# Shaping a minibinder for a Phyllobacterium protein

The target is an ART-PolyVal-like domain-containing protein from Phyllobacterium: MSTFTLILCHGTDADFRGFNFSECNDSGAFGRGFYFSNDMELERQYSNGLDPVVAKVTLQNPYVLDKRLSYDEWIAATRIFRPIEHARERLIGLGYDGVLLLQDSYVEVVAFYPRQIQSFDRSPDLAIPDTRKRNTPPLLKLRSLLGRFRTYPSS

The starting design is a 67-residue minibinder: MKIEHETLELIDGEVYLIKPDGEKIRLKEEDVNSVNYFPNLNSIFLIINGKLYIFEVTPDEIRVIYQ

Co-folded model of the target and the binder:
């Protein structure tokens, strides 16, 4: 049973005092929760000229979605969000503490609890990945990545 | 029992998941559903047989931090 922490950002023009449940997004695509991504440019669109809020977000067991799923797989994977009302409660009842959506060039995270969000402040700085090639087979992409890191087996 | 992390390695042009006990599992194209590298998270996100793995990229190894 493991947890992980990501440094993510949240675009908002609201007065920043902290994340509390009364101020969480209750109209988001995946239901009620606190929405983050690692895409600073995306989040700036919601910040109305302010730097996005950068936070450490800790997850133990997110419900994982991948935009690369086939249409039928996507419909099946997203059925739990219908109806969107109480989607959070259904996922919590199954043991999930958030949603993690993999996109081609960024990740989106929904945290279900304020306690998952730590060390937040507005910041201009998250490096944004440059992902221009979208149709590379996954294993070939992984081989290329590992080749760049020059990993060798121990003798 | 002491738990060491799983790692990813490239051996002779093939990708292996190295288990803590030393078992080497060669990944096949059909096993890997999705690969995302996010430099600003120092992490590689893999979906392997429908299950999420997150690996941290360090100078010495690429090790699992979530599975």
């Amino acid at each position: 049973m493991s947890t992980f922490t990501l440094i993510l950002c949240h675009g908002t023009d609201a007065d920043f005092r902290g994340f509390n449940f009364s101020e969480c997004n209750d109209s988001g695509a995946f239901g009620r929760g606190f929405y983050f991504s690692n895409d600073m440019e995306l989040e700036r669109q919601y910040s109305n000229g302010l730097d996005p809020v950068v936070a450490k977000v800790t997850l133990q067991n997110p419900y994982v979605l991948d935009k690369r799923l086939s249409y039928d797989e996507w419909i099946a994977a997203t059925r739990i969000f219908r109806p969107i009302e109480h989607a959070r409660e259904r996922l919590i009842g199954l043991g999930y503490d958030g949603v993690l959506l993999l996109q081609d060039s960024y990740v989106e995270v929904v945290a279900f609890y304020p306690r998952q969000i730590q060390s937040f402040d507005r910041s201009p700085d998250l490096a944004i990945p440059d992902t221009r090639k979208r149709n590379t087979p996954p294993l070939l992409k992984l081989r290329s990545l590992l080749g760049r890191f020059r990993t060798y087996p121990s003798s | 029992m002491k738990i060491e992390h799983e790692t990813l390695e490239l051996i002779d042009g093939e990708v292996y998941l190295i288990k803590p006990d030393g078992e080497k599992i060669r990944l096949k194209e059909e096993d890997v559903n999705s690969v995302n590298y996010f430099p600003n998270l120092n992490s590689i996100f893999l979906i392997i047989n429908g299950k999420l793995y997150i690996f941290e990229v360090t100078p010495d190894e690429i090790r699992v931090i979530y599975q």

The site has two parts. The target's strands offer Phe4, Leu6, Val64, Leu100, Leu102 and Val107, a hydrophobic surface bordered by polar residues. Near its C-terminus, a largely helical stretch adds Leu142, Leu145, Leu146 and Phe149.

Every structure and binding effect here comes from computation, and none has been measured. Each trial modifies the best design so far, called the incumbent.

## Trial 1

Binder Leu27, in a loop, only grazes target Leu139 and Leu142. Can you tell whether Leu27Gly damages the interface?

No, it likely benefits binding, and this variant becomes the incumbent. Glycine makes no lasting target contact, so the contacts leave the gain unexplained.

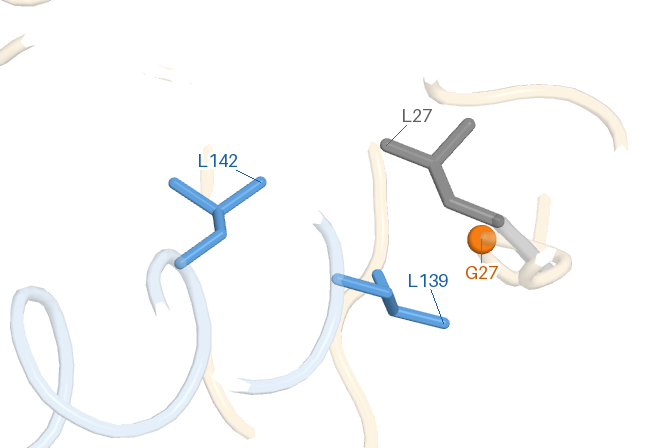
Leu27Gly near target Leu139 and Leu142, with the old side chain gray, the new residue orange and the target blue. Each close-up shows one of several predicted models, with close polar atoms joined by dashes; the description keeps to bonds found in a majority of the models.

## Trial 2

On the binder's strands, Val15 rests on target Leu142 and Asn36 hydrogen-bonds to the backbone of target Gln103. Its loop residues Gly27 and Asp60 lack steady partners. Judge the variant with Val15Ala, Gly27Leu, Asn36Thr and Asp60Glu: does binding drop?

Yes, predicted binding drops steeply, and no reliable pose emerges. A smaller residue at 15 or a lost hydrogen bond at 36 could contribute, but the four changes cannot be separated.

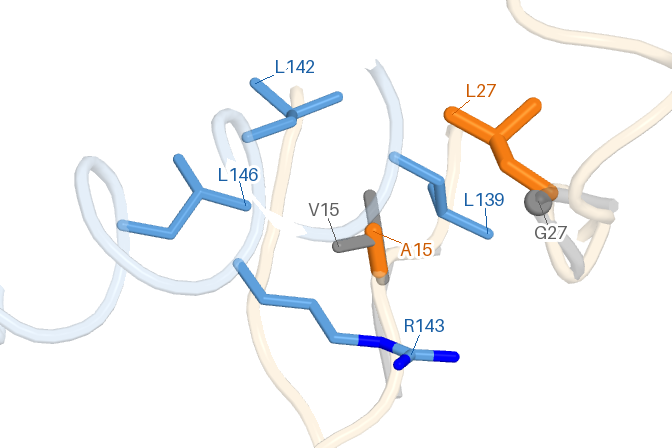
Val15Ala and Gly27Leu, overlaid on the earlier pose, with target Leu139, Leu142, Arg143 and Leu146.

## Trial 3

Phe38, on binder strand 4, lies against target Leu102, Ser105, Tyr106 and Val107. Would you agree that Phe38Lys makes a better binder than the incumbent?

The prediction disagrees: it binds far worse, with no dependable placement. A flexible, charged lysine probably cannot replace a ring on this partly hydrophobic patch.

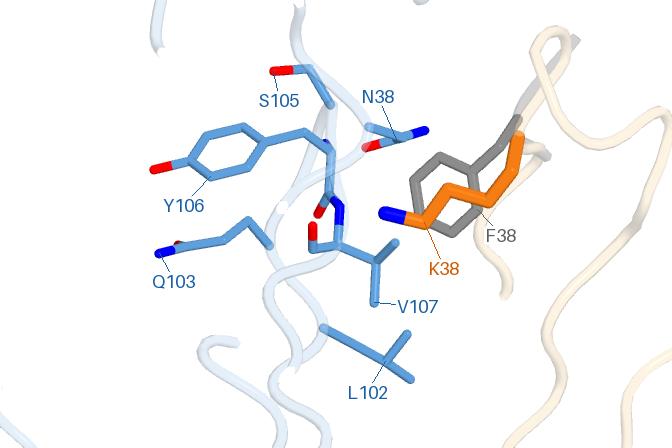
Phe38Lys, overlaid on the earlier pose, with target Leu102, Ser105, Tyr106 and Val107.

## Trial 4

Binder Ile11 and Glu29 have no steady target contacts. Its Tyr37 meets target Leu145, and its strand 5 residue Phe45 covers target Leu6, Leu100 and Leu102. Do Ile11Trp, Glu29Asp, Tyr37Asn and Phe45Pro together improve binding?

No, modelled binding is much worse and the pose is uncertain. Proline is one suspect among the four, since it lacks the backbone NH that strands use to pair.

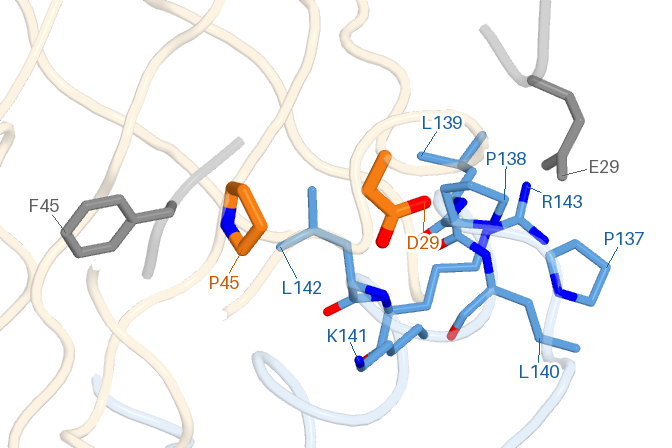
Phe45Pro and Glu29Asp, overlaid on the earlier pose, with target Pro137 through Arg143.

## Trial 5

Along binder strand 4, Asn33 brushes target Pro138, Ser34 hydrogen-bonds to target Asp66, and Val35 and Tyr37 touch target Leu142 and Leu145, respectively. Is binding up, down or flat after Asn33Gln, Ser34Tyr, Val35Ile and Tyr37Phe?

Up, by prediction, and all four changes carry forward. The pose shifts, with Tyr34 lying against target Asp66, Arg68 and Leu102 and hydrogen-bonding to the Gln103 backbone, a partner that binder Asn36 loses. Ile35 touches target Leu145 and Phe149 while its backbone bonds to Arg68. Phe37 meets target Leu142 and Leu146, and Gln33 skims target Asp66. Larger side chains at 34 and 35 may help this strand bridge both parts of the site, though the gain belongs to the group.

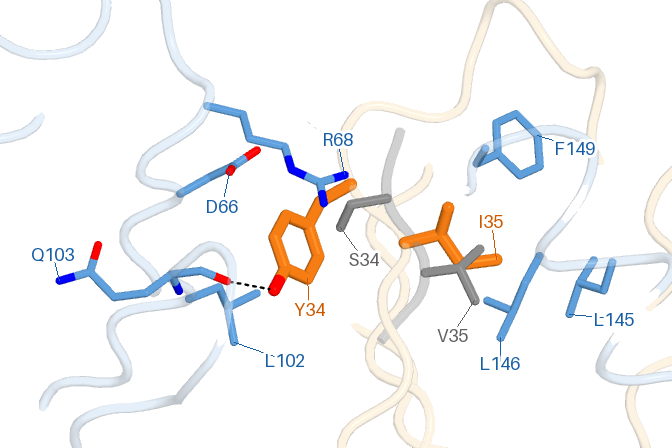
Val35Ile and Ser34Tyr with target Asp66, Arg68, Leu102, Gln103, Leu145 and Phe149.

## Trial 6

The binder's loop residue Asn40 hydrogen-bonds to both the side chain and backbone of target Asn38, and touches target Leu126. What happens to binding with Asn40Ile?

It likely falls a long way, leaving no convincing pose. Isoleucine's side chain cannot form hydrogen bonds, which suggests that the amide anchors this loop.

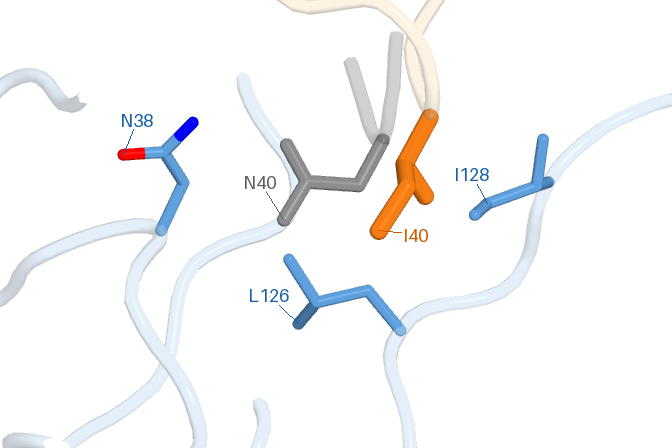
Asn40Ile, overlaid on the earlier pose, with target Asn38, Leu126 and Ile128.

## Trial 7

Binder Gly27 still has no steady partner on the target. Would you say that Gly27Leu damages the interface?

No, it likely benefits binding greatly, giving a new incumbent. Leu27 settles against target Phe149. Binder Glu14 gains a salt bridge to target Arg148, which binder Val15 now touches, and binder Glu29 bonds to the backbone of target Arg150. Binder Leu10 leaves target Leu145.

Removing this same leucine helps in trial 1, where it hardly reaches the target. The shifted pose from trial 5 probably gives it a useful partner, so a residue's value can depend on its surroundings.

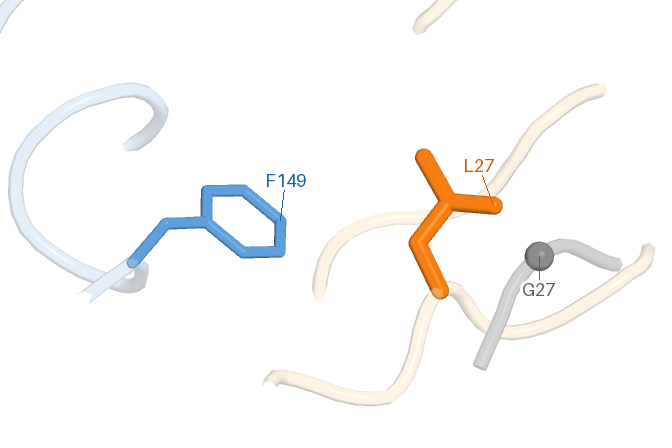
Gly27Leu with target Phe149.

## Trial 8

Binder Glu29 forms a salt bridge with target Arg150, and Ile35 touches target Leu146, Phe149 and Tyr152. Binder Phe38 covers target Ser105 through Val107, while Leu52 meets target Val64 and Leu100. Judge Glu29Leu, Ile35Met, Phe38Leu and Leu52Phe together: does binding drop?

Yes, computed binding drops sharply, and the placement becomes unreliable. Losing a charge pair while reshaping three hydrophobic contacts probably spoils the fit.

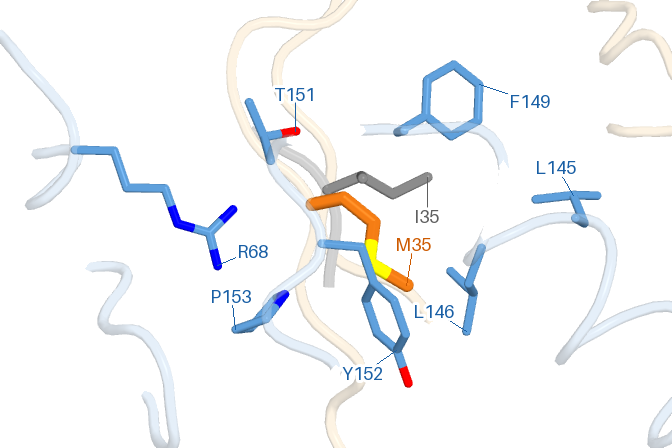
Ile35Met, overlaid on the earlier pose, with target Arg68, Leu146, Phe149 and Tyr152.

## Trial 9

Binder Glu29, Tyr34, Asn40 and Tyr66 hydrogen-bond to the target backbone at Arg150, Gln103, Asn38 and Gln60, respectively. Suppose Glu29Asp, Tyr34Phe, Asn40Lys and Tyr66Phe are said to beat the incumbent. Do you agree?

You should disagree, as the variant is predicted to bind far worse, without a clear pose. Each change moves or removes a hydrogen-bonding group, so several losses may add up.

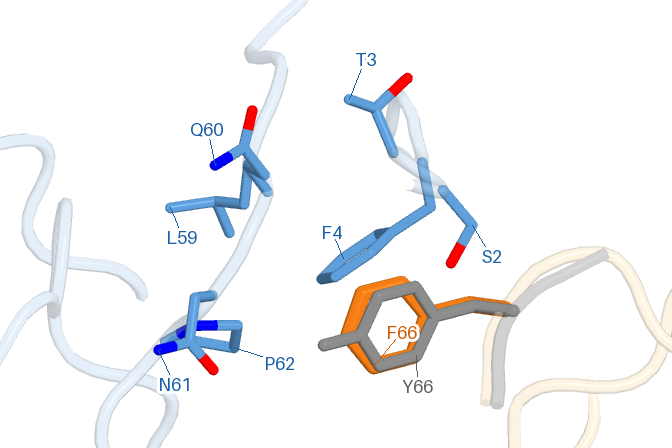
Tyr66Phe, overlaid on the earlier pose, with target Ser2, Thr3, Phe4 and Gln60.

## Trial 10

Binder Phe37 and Val57 press on target Leu142, which binder Ile62 only brushes. Binder Phe45 covers target Leu6, Leu100 and Leu102. Do Phe37Met, Phe45Tyr, Val57Glu and Ile62Met strengthen binding?

No, expected binding is much weaker, with no trustworthy arrangement. Placing a hydroxyl and a carboxylate against leucines may be costly, although neither is tested alone.

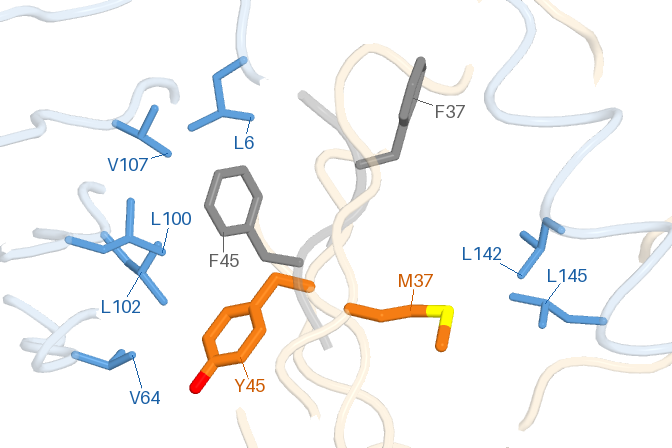
Phe45Tyr and Phe37Met with target Leu6, Leu100, Leu102 and Leu142.

## Trial 11

Binder Tyr34 lies across target Asp66, Arg68 and Leu102 and bonds to the Gln103 backbone. Does Tyr34Ser send binding up, send it down or leave it flat?

Far down, in the prediction, and the pose is unresolved. Serine serves in the starting design, but the present arrangement seems to rely on tyrosine's size and reach.

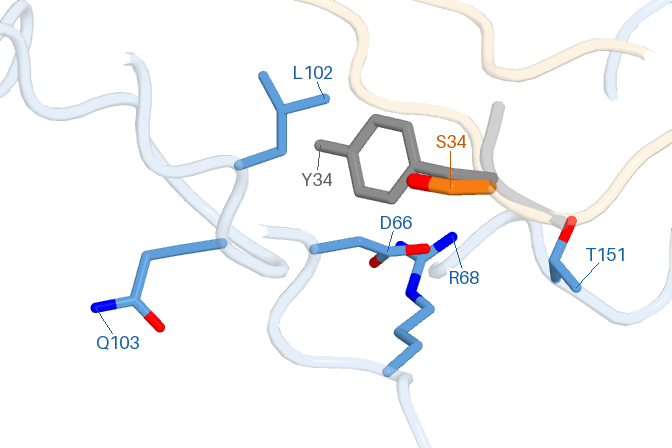
Tyr34Ser, overlaid on the earlier pose, with target Asp66, Arg68, Leu102 and Gln103.

## Trial 12

The backbone of binder Gly13 bonds to target Arg148. The binder's Tyr34, Phe38 and Tyr66 have partners that include target Asp66, Tyr106 and Phe4, respectively. What happens with Gly13Glu, Tyr34Asp, Phe38Asp and Tyr66Ser?

Binding likely plunges, and no credible pose remains. Plausible causes include the loss of three rings and a new negative charge near target Asp66.

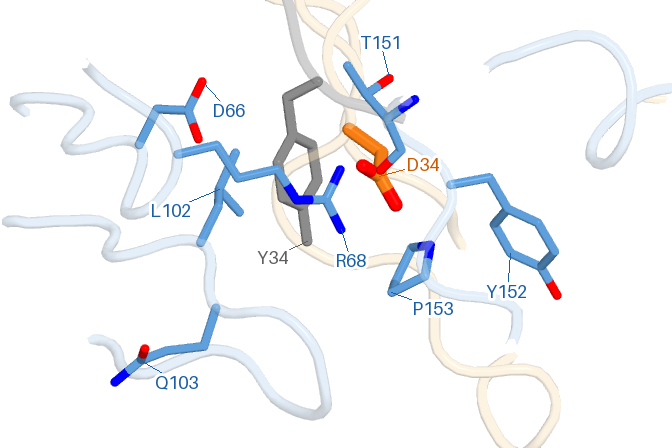
Tyr34Asp, overlaid on the earlier pose, with target Asp66, Arg68, Leu102 and Gln103.

## Trial 13

Binder Tyr34 combines ring packing with a hydrogen bond to the backbone of target Gln103. Can you tell whether Tyr34Phe alone harms the interface?

Yes, binding likely suffers badly, and the binder cannot be placed with confidence. Only the hydroxyl is removed, which points to its hydrogen bond as important. Since serine also fares poorly here, the position seems to need a hydroxyl held at a ring's length.

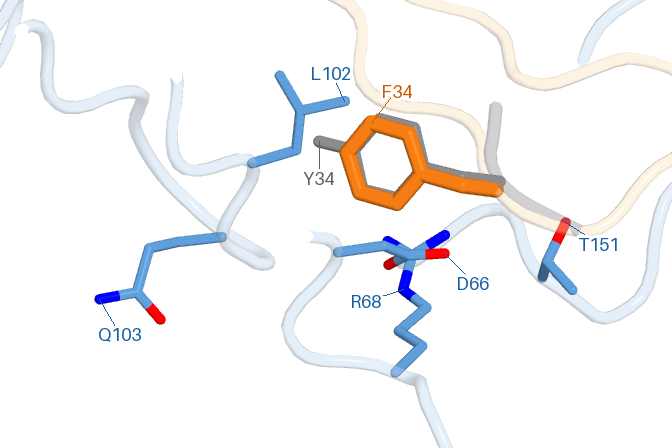
Tyr34Phe, overlaid on the earlier pose, with target Asp66, Arg68, Leu102 and Gln103.

## Trial 14

Gln33, on binder strand 4, makes only glancing contact with target Asp66 and Thr151. Judge Gln33Lys: does binding drop?

Yes, predicted binding drops heavily. Lys33 merely skims target Asp66 and Arg68, and the pose shifts. Binder Leu8 and Val15 gain contact with target Leu142, but binder Gly13 and Glu14 lose their bonds to target Arg148. Repulsion from target Arg68 is possible, though such light contacts do not establish a cause.

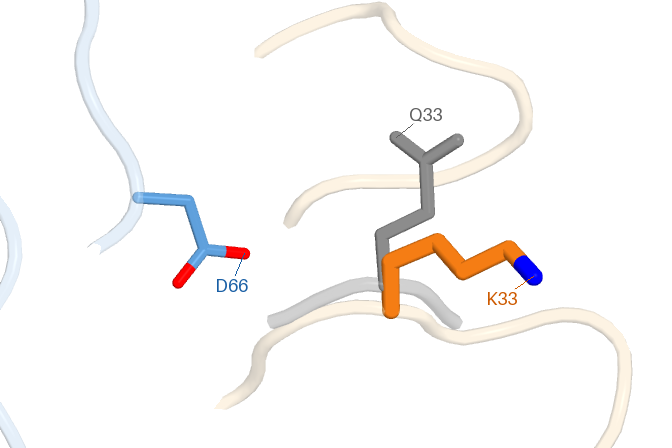
Gln33Lys with target Asp66.

## Trial 15

Binder Tyr34 and Ile47 both touch target Leu102. Binder Asn36 bonds to the backbone of target Asp104, and Phe37 meets target Leu142 and Leu146. Would you agree that Tyr34Leu, Asn36Asp, Phe37Ile and Ile47Lys improve on the incumbent?

The model disagrees: binding is far worse, in a different pose. Leu34 now touches target Pro138 and Lys141, Asp36 bonds to target Asn38, Ile37 meets target Leu145, and Lys47 forms a salt bridge with target Asp66. These new contacts apparently cannot repay those given up.

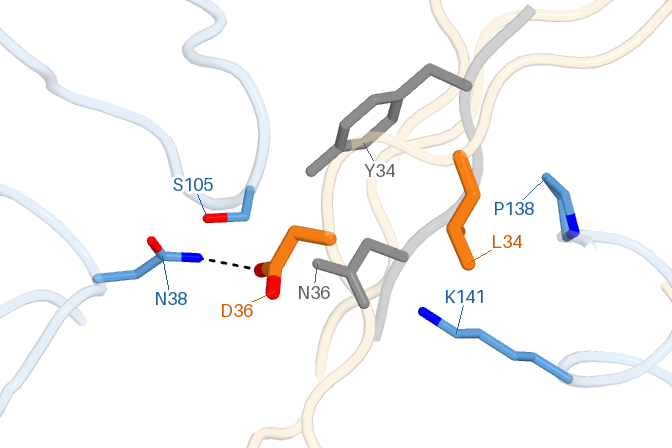
Tyr34Leu and Asn36Asp, the old binder overlaid on the new pose, with target Asn38, Pro138 and Lys141.

## Trial 16

Binder Leu10, Leu27, Glu29 and Phe37 engage the target's C-terminal stretch, at Ser144, Phe149, Arg150 and Leu142 among others. Do Leu10Arg, Leu27Met, Glu29His and Phe37Asp make it bind better?

No, modelled binding is far weaker. In a shifted pose, Arg10 bonds to the backbone of target Arg143, His29 and, faintly, Met27 touch target Leu139, and Asp37 pairs with target Lys141. The contacts from binder residues 13 to 15 to target Arg148 disappear. Trading hydrophobic side chains for charges probably suits this helix poorly.

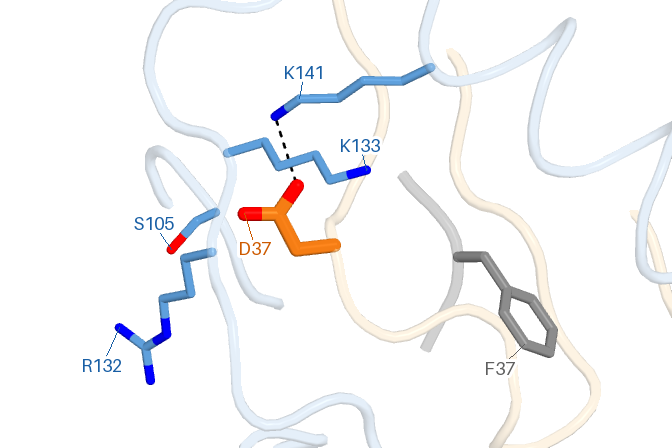
Phe37Asp, the old binder overlaid on the new pose, with target Ser105, Arg132, Lys133 and Lys141.

## Trial 17

Binder Phe38 rests on target Ser105, Tyr106 and Val107. Is binding up, down or flat after Phe38Trp?

Down by a wide margin, as computed, with no assured pose. Tryptophan is aromatic but bulkier. Taken with the lysine result, this suggests that the patch selects for shape as well as hydrophobicity.

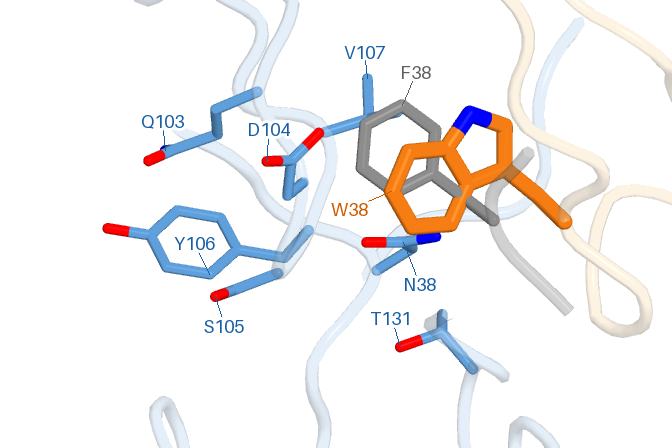
Phe38Trp with target Ser105, Tyr106 and Val107.

## Trial 18

Binder Ile35 nestles among target Leu146, Phe149 and Tyr152, and Phe45 covers target Leu6, Leu100 and Leu102. In a binder loop, Pro59 grazes target Asn135 and Pro138, while Asp60 has no steady partner. What happens with Ile35Leu, Phe45Gln, Pro59Lys and Asp60Ala?

Binding likely falls steeply, and the pose is in doubt. Polar glutamine facing three leucines is a reasonable suspect, although the altered branching at 35 could also matter.

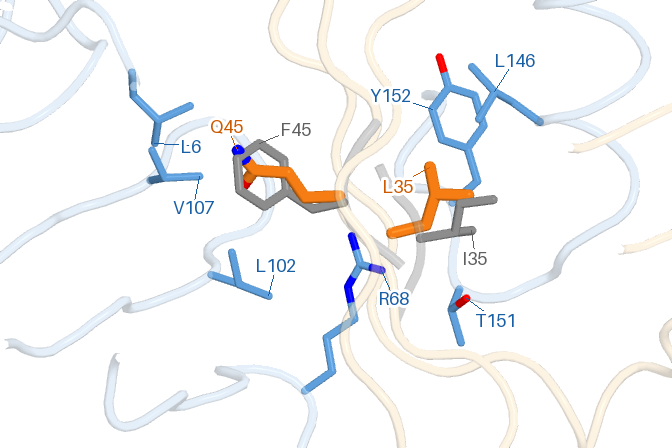
Ile35Leu and Phe45Gln, overlaid on the earlier pose, with target Leu6, Leu102, Leu146 and Tyr152.

## What this target wants from a binder

The best design is the incumbent from trial 7: MKIEHETLELIDGEVYLIKPDGEKIRLKEEDVQYINFFPNLNSIFLIINGKLYIFEVTPDEIRVIYQ

It carries Asn33Gln, Ser34Tyr, Val35Ile and Tyr37Phe, with the original Leu27 restored. It is predicted to bind far better than the starting design, through a confidently modelled interface.

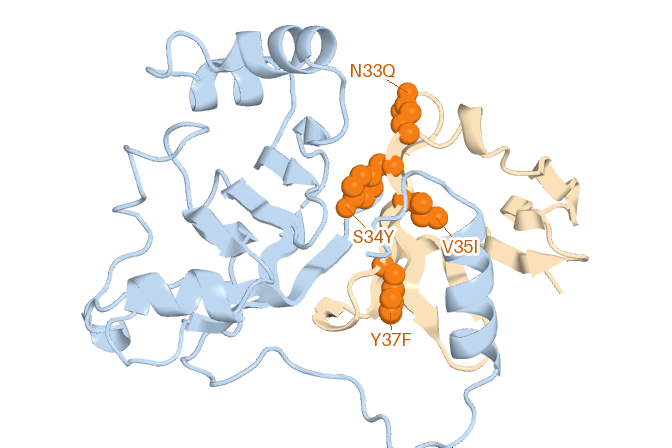
The final complex, with the target pale blue, the binder pale orange and side chains that differ from the start as orange spheres.

The predictions favor a binder whose strand 4 engages both parts of the site. Single changes give the clearest support for Tyr34, which reaches the backbone of target Gln103, for Phe38 against target Ser105 through Val107, and for the Asn40 amide at target Asn38. In this pose they also favor Leu27 against target Phe149, and glutamine over lysine at binder position 33.

Contacts and grouped changes give less direct support for hydrophobic Ile35 and Phe37 against the target's helical stretch, Phe45 over its strand leucines, and Tyr66 beside target Phe4. Acidic binder Glu14 and Glu29 complement target Arg148 and Arg150.

The predictions discourage putting charged or polar groups on the leucine surfaces, removing the hydrogen-bonding groups at binder positions 34 and 40, and enlarging the ring at 38. They also favor retesting a residue after the pose moves, because it may then face a different partner.